Target, a nucleoside phosphorylase from Acidobacteriota: MMNDAIVIIAAMPGELKPLVRSWAALETKDGVDGWQHPNGPIMAFAGGMGANAALRSFARARQVCEPMQLLSVGWAGALREELAPGSIVRASMVRDLNTGEMLPANGPGGLLLTSTRVAVREEKHRLAGTYDGAVAVDMEASTVARLAMANGLGFRAIKAISDTLDEELPDMNPFVTAAGQFATARFIAHVATKPQCWSSLAQFGKQAKLAAVNLCAAIADDIGIERPR

Starting binder: DDDDDERREQRRAIRRFVRRMLEYLLSNPDSPPDLDFDLDDFADLFDFFVGDGDDDDDDFDSELREAFKEAKNRLKRFFRRRRRRR

A model of the two together, with the target as the first chain:
């Protein structure tokens, strides 16, 4: 049993791919993918999107290590015009949009909002207009922060901007299951019938790759390991 | 067995996407503009949602890359390397 572990929680394995490429893969259990760093007490988990998936990822982590610190990491939508794809947000506070709870995140970088849904363009504009100081929106950080607080653990939230404030994306919400998994085949089949969306999807793919690369470098810096190549 | 079925559905969806994309782009030879997107960006996007299984473990990643590579080659042959330099 690994003691005093840093536990990294992301939604999707693709968000962590540059970081964990050389790590040892754990058995996938309860829909949670996991990886163990070769040299330190550092583990990463990706259990899906949203609160329930974050809970499963934490439960999986507790099966294989004793956490000391939780990091909520992944993509976020920008709520500020100056934030470009690939920008890194190291949140100072997290606000749970479902419960209203405010939780410290111990970074310099402003307020991160956690939504129960993927925030599309109209919702990002509404959130930016409603919550002064909000810089980004995700789906997991408040749940991970609450887990850290309830268990006496350290917490930080590190997010990479995947989509800008004004950017219109296809609405992915119909493809997120109740368990927080993404229905990839259905999404691909859906967008195949919508040629008008292909240019924006390709652009999003480019941005997602940049976000993952920058995210993983930022995580490595935060926890004091060598940046992935 | 459910994981195998999911992978098969993903493969079929990707192959169908590539087919529909080619049919759309090739149906308008005078109208299709220069592509303002890279087909590799689709491969990267779909690989992201499919998740882990990169280089070593899964024929799926290789099939994904080959499908988009073949699509690029078909488009290149059809449009005869459209050039703006003169």
């Amino acid at each position: 049993m690994m003691n005093d572990a840093i536990v990294i929680i992301a939604a999707m394995p693709g968000e962590l791919k540059p970081l964990v490429r050389s790590w040892a893969a754990l058995e996938t259990k309860d829909g949670v993918d996991g990886w163990q760093h070769p040299n330190g007490p550092i583990m990463a988990f990706a259990g899906g999107m949203g609160a329930n998936a974050a809970l499963r990822s934490f439960a999986r982590a507790r099966q294989v290590c004793e956490p000391m610190q939780l990091l909520s990491v992944g993509w976020a939508g920008a709520l500020r015009e100056e934030l470009a794809p690939g920008s890194i947000v190291r949140a100072s506070m997290v606000r749970d949009l479902n419960t209203g709870e405010m939780l410290p995140a111990n970074g310099p970088g402003g307020l991160l909002l956690t939504s129960t849904r993927v925030a599309v363009r109209e919702e990002k504009h509404r959130l930016a207009g409603t919550y002064d100081g909000a810089v980004a929106v995700d789906m997991e950080a408040s749940t991970v922060a609450r887990l850290a607080m309830a268990n006496g653990l350290g917490f930080r939230a590190i997010k990479a901007i995947s989509d800008t404030l004004d950017e219109e994306l296809p609405d992915m919400n119909p493809f997120v299951t109740a368990a927080g998994q993404f229905a990839t085949a259905r999404f691909i089949a859906h967008v195949a019938t919508k040629p008008q969306c292909w240019s924006s999807l390709a652009q999003f793919g480019k941005q997602a790759k940049l976000a993952a690369v920058n995210l993983c470098a930022a995580i490595a810096d935060d926890i004091g390991i060598e940046r992935p190549r | 067995d459910d994981d195998d079925d999911e992978r098969r559905e993903q493969r079929r969806a990707i192959r169908r996407f590539v087919r529909r994309m080619l049919e759309y782009l090739l149906s308008n030879p005078d109208s299709p503009p220069d592509l303002d997107f890279d087909l590799d960006d689709f491969a990267d996007l779909f690989d992201f949602f499919v998740g882990d299984g990169d280089d070593d473990d899964d024929d799926f990643d290789s099939e994904l890359r080959e499908a988009f590579k073949e699509a690029k080659n078909r488009l290149k042959r059809f449009f005869r390397r459209r050039r703006r330099r003169r």

The site is mostly helical, running from target Thr184 to Lys209, with Met12 to Lys17, Trp75 and Phe182 alongside. All structures and binding outcomes here are computed, and none comes from an experiment. Each candidate carries substitutions in the template, the best binder so far.

## Candidate 1

Problem: Binder Phe48 touches target Met12, Gly14, Glu15 and Trp75, Phe49 touches target Phe182 and Thr184, and Gly53 has no steady partner. How should F48L+F49L+G53D rank against the starting template?

Solution: Above it in predicted binding, so it becomes the template. Leu48 trades target Met12 and Glu15 for Ala208 and Lys209. Leu49 reaches target Phe187 and keeps the backbone hydrogen bond to Thr184, while Asp53 stays free. Leucine may fit these hollows better than a rigid ring.

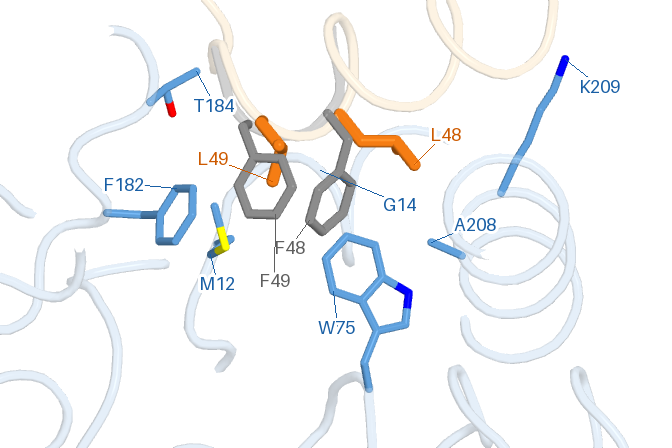
F48L and F49L near target Gly14, Trp75, Phe182 and Thr184, with old side chains gray, new ones orange and target residues blue. Each close-up shows one of several predicted models, with close polar atoms joined by dashes; only those that persist from model to model count as bonds in the text.

## Candidate 2

Problem: Binder Phe17 contacts target Ile188, Val191, Ala192 and Trp198, Arg20 meets Ala192, and binder Phe42 lies against target Trp198, Leu201 and Ala202. True or false: F17E+R20K+F42H changes binding very little.

Solution: False; predicted binding deteriorates sharply, and no reliable placement emerges. Burying a charge and a polar ring against this greasy surface is probably costly.

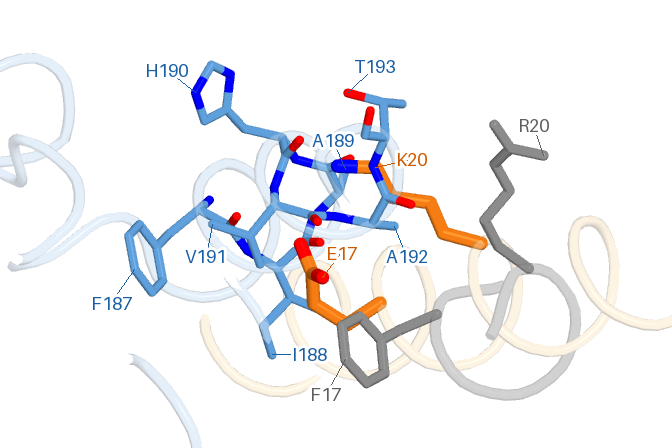
F17E and R20K overlaid on the template's pose, near target Ile188, Val191 and Ala192.

## Candidate 3

Problem: Binder Gln10 touches target Ala185, Asp36 grazes target Ser199, and Leu45 sits against target Leu201, Phe204 and Gly205. What happens to binding with Q10Y+D36E+L45F?

Solution: It likely goes down. Tyr10 moves to target Thr184 and Ile188, Glu36 still grazes Ser199, and Phe45 adds target Phe187. Binder Leu49 loses its backbone hydrogen bond, perhaps displaced by the added bulk.

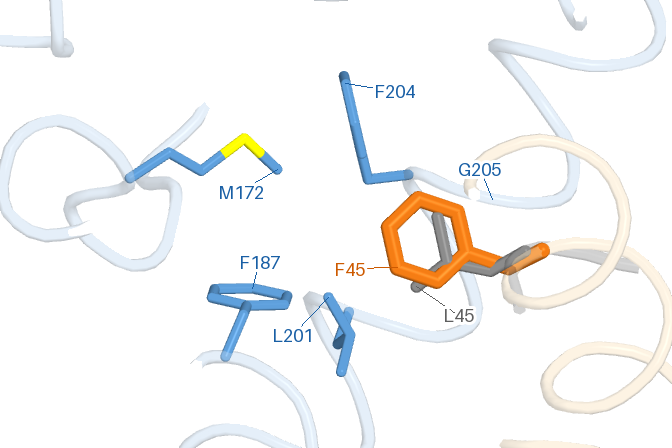
L45F beside target Phe187, Leu201, Phe204 and Gly205.

## Candidate 4

Problem: Binder Tyr24 rests on target Pro195 and Trp198, and Asp44 forms a salt bridge with target Lys209. Would you expect Y24F+D44Y to destabilise the complex?

Solution: Yes, it is likely destabilised. Phe24 keeps the same partners. Tyr44 touches target Lys209 without pairing with its charge, and binder Leu48 loses that lysine too. The missing salt bridge is the likelier cause.

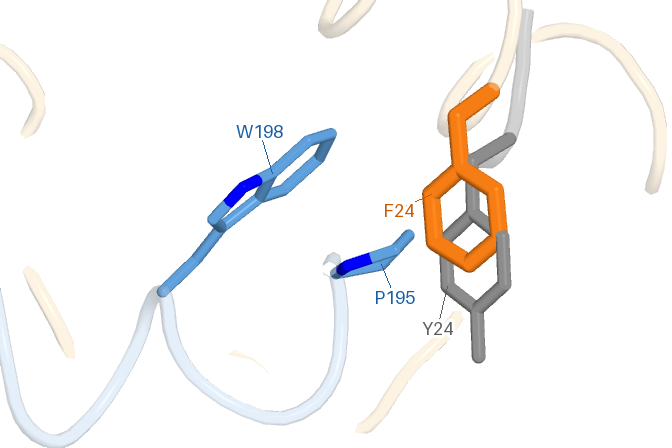
Y24F beside target Pro195 and Trp198.

## Candidate 5

Problem: Binder Ala13 contacts target Ala185 and Ile188, and binder Ile14 also meets Ile188. Does A13G+I14M bind more tightly or more loosely than the template?

Solution: Far more loosely, by prediction, with no dependable docking. Glycine removes a methyl group and tends to loosen helices, while methionine may fit less snugly than isoleucine.

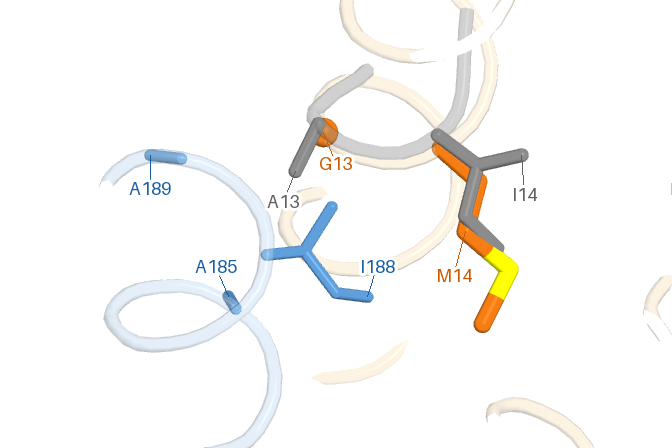
A13G and I14M near target Ala185, Ile188 and Ala189.

## Candidate 6

Problem: Binder Arg20 touches target Ala192, Tyr24 covers target Pro195 and Trp198, and Leu49 engages target Phe182, Phe187 and Thr184. Where should R20K+Y24W+L49G rank?

Solution: Far below the template in predicted binding, and its position is uncertain. Removing the leucine side chain plausibly empties a hydrophobic pocket, though the other substitutions may contribute.

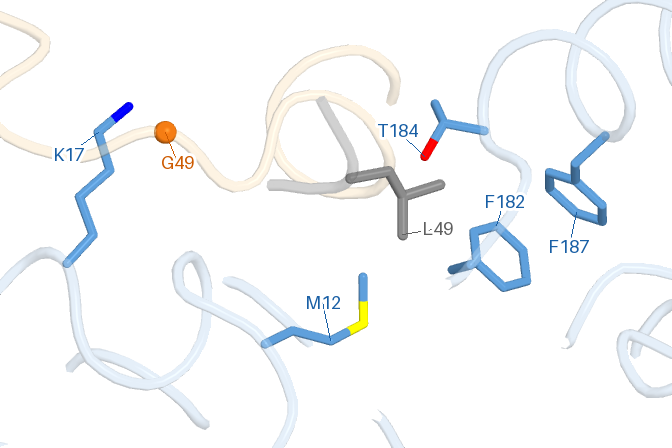
L49G overlaid on the template's pose, near target Phe182, Thr184 and Phe187.

## Candidate 7

Problem: Binder Arg16 only brushes target Ala189, while Tyr24 and Phe42 both contact target Trp198 and its neighbours. True or false: R16F+Y24F+F42M changes binding very little.

Solution: False; predicted binding improves, and this becomes the template. Phe16 spreads over target Ala189, Ala192 and Thr193, while Phe24 and Met42 keep their predecessors' partners. The new hydrophobic coverage may explain the gain, though no candidate tests it alone.

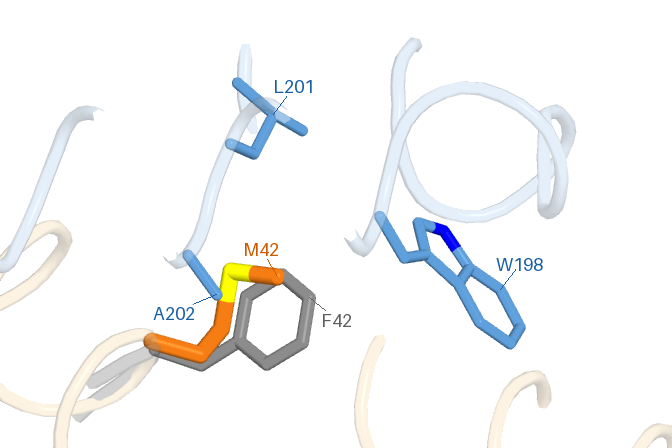
F42M beside target Trp198, Leu201 and Ala202.

## Candidate 8

Problem: Neither binder Pro33, in a loop, nor Phe78, in the third helix, steadily touches the target. What does P33D+F78A do to binding?

Solution: It likely goes up, and both substitutions join the template. Neither new residue engages the target, so contacts do not explain this.

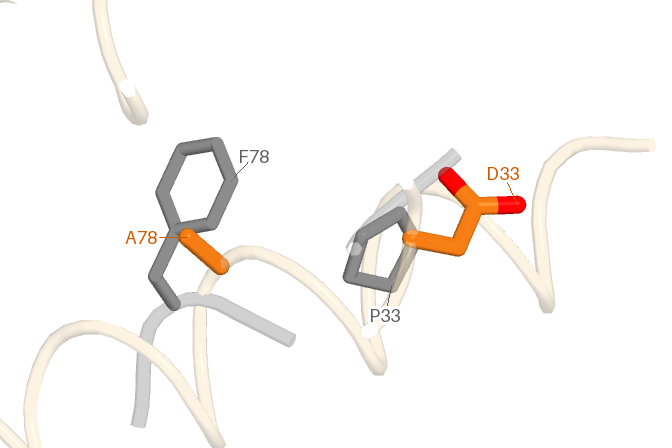
P33D and F78A, with no target residue close enough to draw.

## Candidate 9

Problem: Binder Asp44 pairs with target Lys209, Leu48 contacts target Gly14, Trp75, Ala208 and Lys209, and Leu49 engages target Phe182, Thr184 and Phe187. Would D44F+L48A+L49F destabilise the complex?

Solution: Yes, the prediction is a less stable complex. Phe44 takes over target Trp75 and Ala208, and Ala48 forms a backbone hydrogen bond with target Gly14. These gains apparently cannot offset losing the salt bridge and position 49's hold on target Thr184 and Phe187.

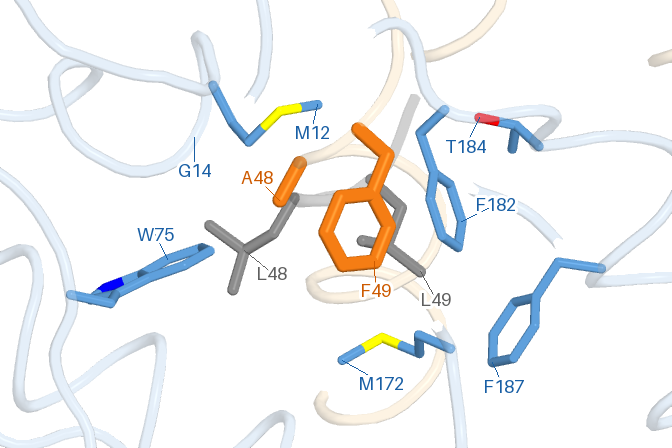
L48A and L49F near target Met12, Gly14, Trp75 and Phe182.

## Candidate 10

Problem: Binder Gln10 skims target Thr184 and Ala185, Phe17 contacts target Val191, Ala192 and Trp198, and Arg20 meets Ala192. Is binding tighter or looser with Q10M+F17L+R20Q?

Solution: Looser, as modelled. Met10 settles onto target Thr184 and Ala185, and Gln20 keeps Ala192. Leu17 gains target Ile188 but loses Val191 and Trp198, suggesting that it fills the space less well than a ring.

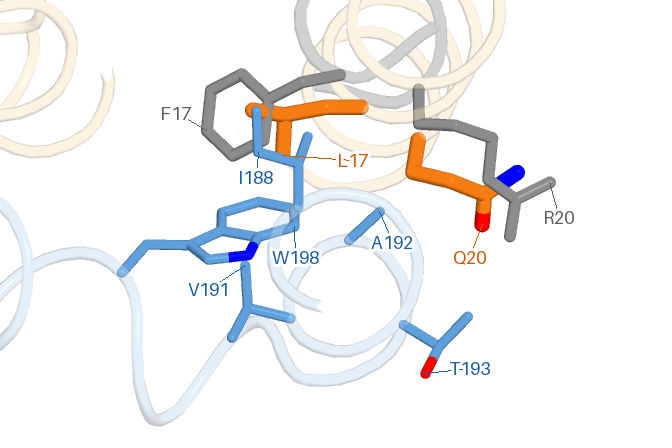
F17L and R20Q near target Ile188, Val191, Ala192 and Trp198.

## Candidate 11

Problem: Binder Arg20 touches target Ala192, and Asp36 grazes target Ser199. How should R20Q+D36P rank?

Solution: About level in predicted binding, so the template stays. Gln20 keeps target Ala192, and Pro36 makes a backbone hydrogen bond to target Ser199. Neither original charge seems essential.

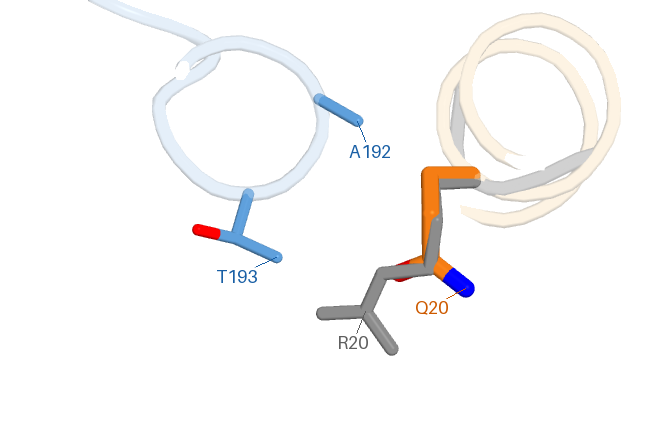
R20Q beside target Ala192 and Thr193.

## Candidate 12

Problem: Binder Gln10 skims target Thr184 and Ala185, Asp44 pairs with target Lys209, and Asp52 brushes target Lys17. True or false: Q10M+D44I+D52A changes binding very little.

Solution: False; computed binding deteriorates. All the new side chains lie against those same partners, but the salt bridge disappears and binder Ile14 leaves target Ile188. Removing acids beside lysines probably sacrifices useful attraction.

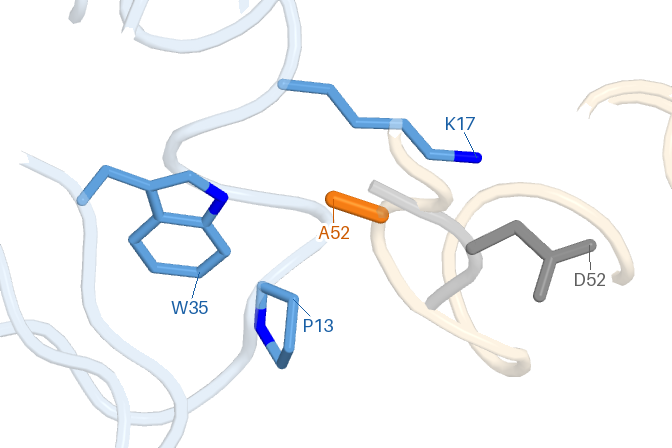
D52A near target Pro13, Lys17 and Trp35.

## Candidate 13

Problem: Binder Gln10 lightly touches target Thr184 and Ala185, and Phe17 rests on target Val191, Ala192 and Trp198. What happens to binding with Q10M+F17L?

Solution: It likely falls, even with binder Arg20 retained. Both new residues reach target Ile188, and Leu17 keeps Trp198 but loses Val191. As in candidate 10, binder Ile14 and Met42 lose target Ile188 and Leu201 respectively, suggesting poorer packing nearby.

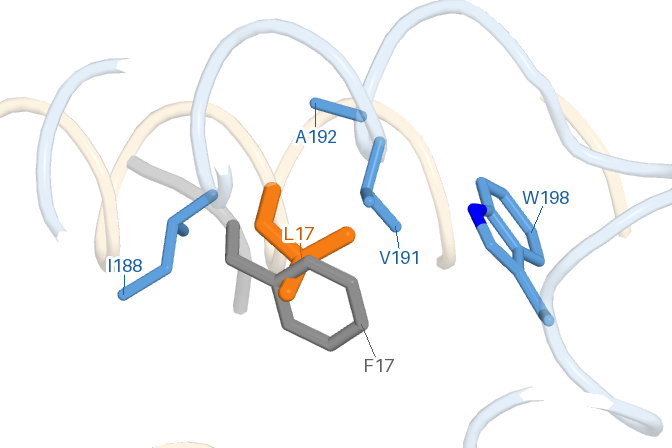
F17L among target Ile188, Val191, Ala192 and Trp198.

## Candidate 14

Problem: Binder Phe37 covers target Trp198, Ser199 and Ala202, Leu48 nestles by target Gly14, Trp75, Ala208 and Lys209, and Asp53 has no steady partner. Would you expect F37V+L48S+D53L to destabilise the complex?

Solution: Yes, it is likely much less stable. The binder shifts, with Val37 on target Pro195 and Trp198, and neither Ser48 nor Leu53 holding a contact. Shrinking both hydrophobic anchors probably lets it slide.

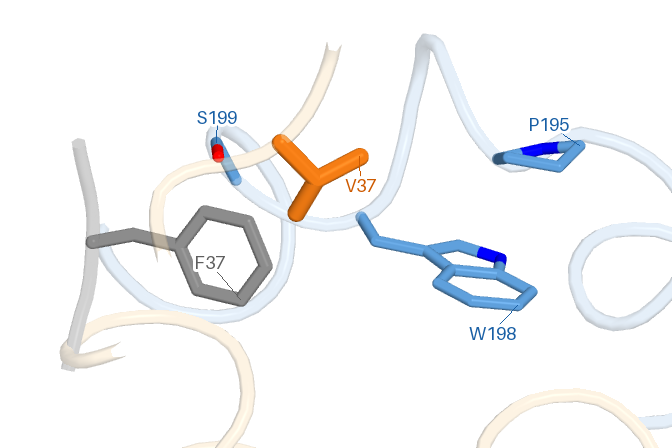
F37V near target Pro195, Trp198 and Ser199, with the old binder overlaid on the new pose.

## Candidate 15

Problem: Binder Asp41 contacts target Ala202 and Lys206, Val50 brushes target Thr184, and Asp55 has no steady partner. Does D41G+V50P+D55E bind more tightly or more loosely?

Solution: Much more loosely, according to the prediction. Gly41 hardly reaches the target, and Glu55 stays free. Pro50 meets target Met12 and Phe182 and takes over Leu49's backbone hydrogen bond to target Thr184. Glycine and proline may both distort the binder's second helix.

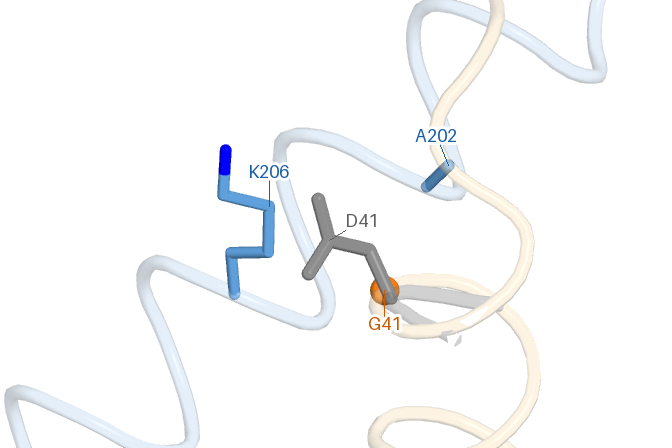
D41G near target Ala202 and Lys206.

## What the target wants

The best design is candidate 8, which carries F48L+F49L+G53D, R16F+Y24F+F42M and P33D+F78A and is predicted to bind far better than the start: DDDDDERREQRRAIRFFVRRMLEFLLSNPDSPDDLDFDLDDMADLFDLLVGDDDDDDDDFDSELREAFKEAKNRLKRAFRRRRRRR

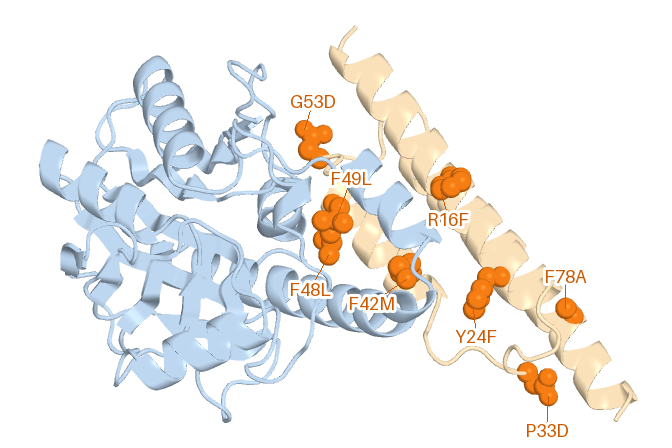
The final complex, with the target pale blue, the binder pale orange and side chains changed from the start as orange spheres.

The predictions favor broad hydrophobic coverage. On the binder's first helix, that means Ala13 and Ile14 against target Ile188, phenylalanines at 16 and 17 around target Ala192, and Met21 and Phe24 on target Trp198. Binder Phe37 and Met42 also meet that tryptophan. On the second helix, they favor leucines at 45, 48 and 49, facing target Phe204, Trp75 and Phe182 respectively, with Leu49's backbone bonded to target Thr184.

Acids suit the lysine rim: binder Asp41 by target Lys206, Asp44 with Lys209 and Asp47 with Lys17. Binder positions 20 and 36 look more tolerant.

The predictions disfavor polar or smaller residues at the hydrophobic anchors, glycine or proline in the contacting helices, bulkier residues at binder position 10, and replacing Asp44 with an uncharged side chain. Because substitutions always come in groups, each preference remains an inference.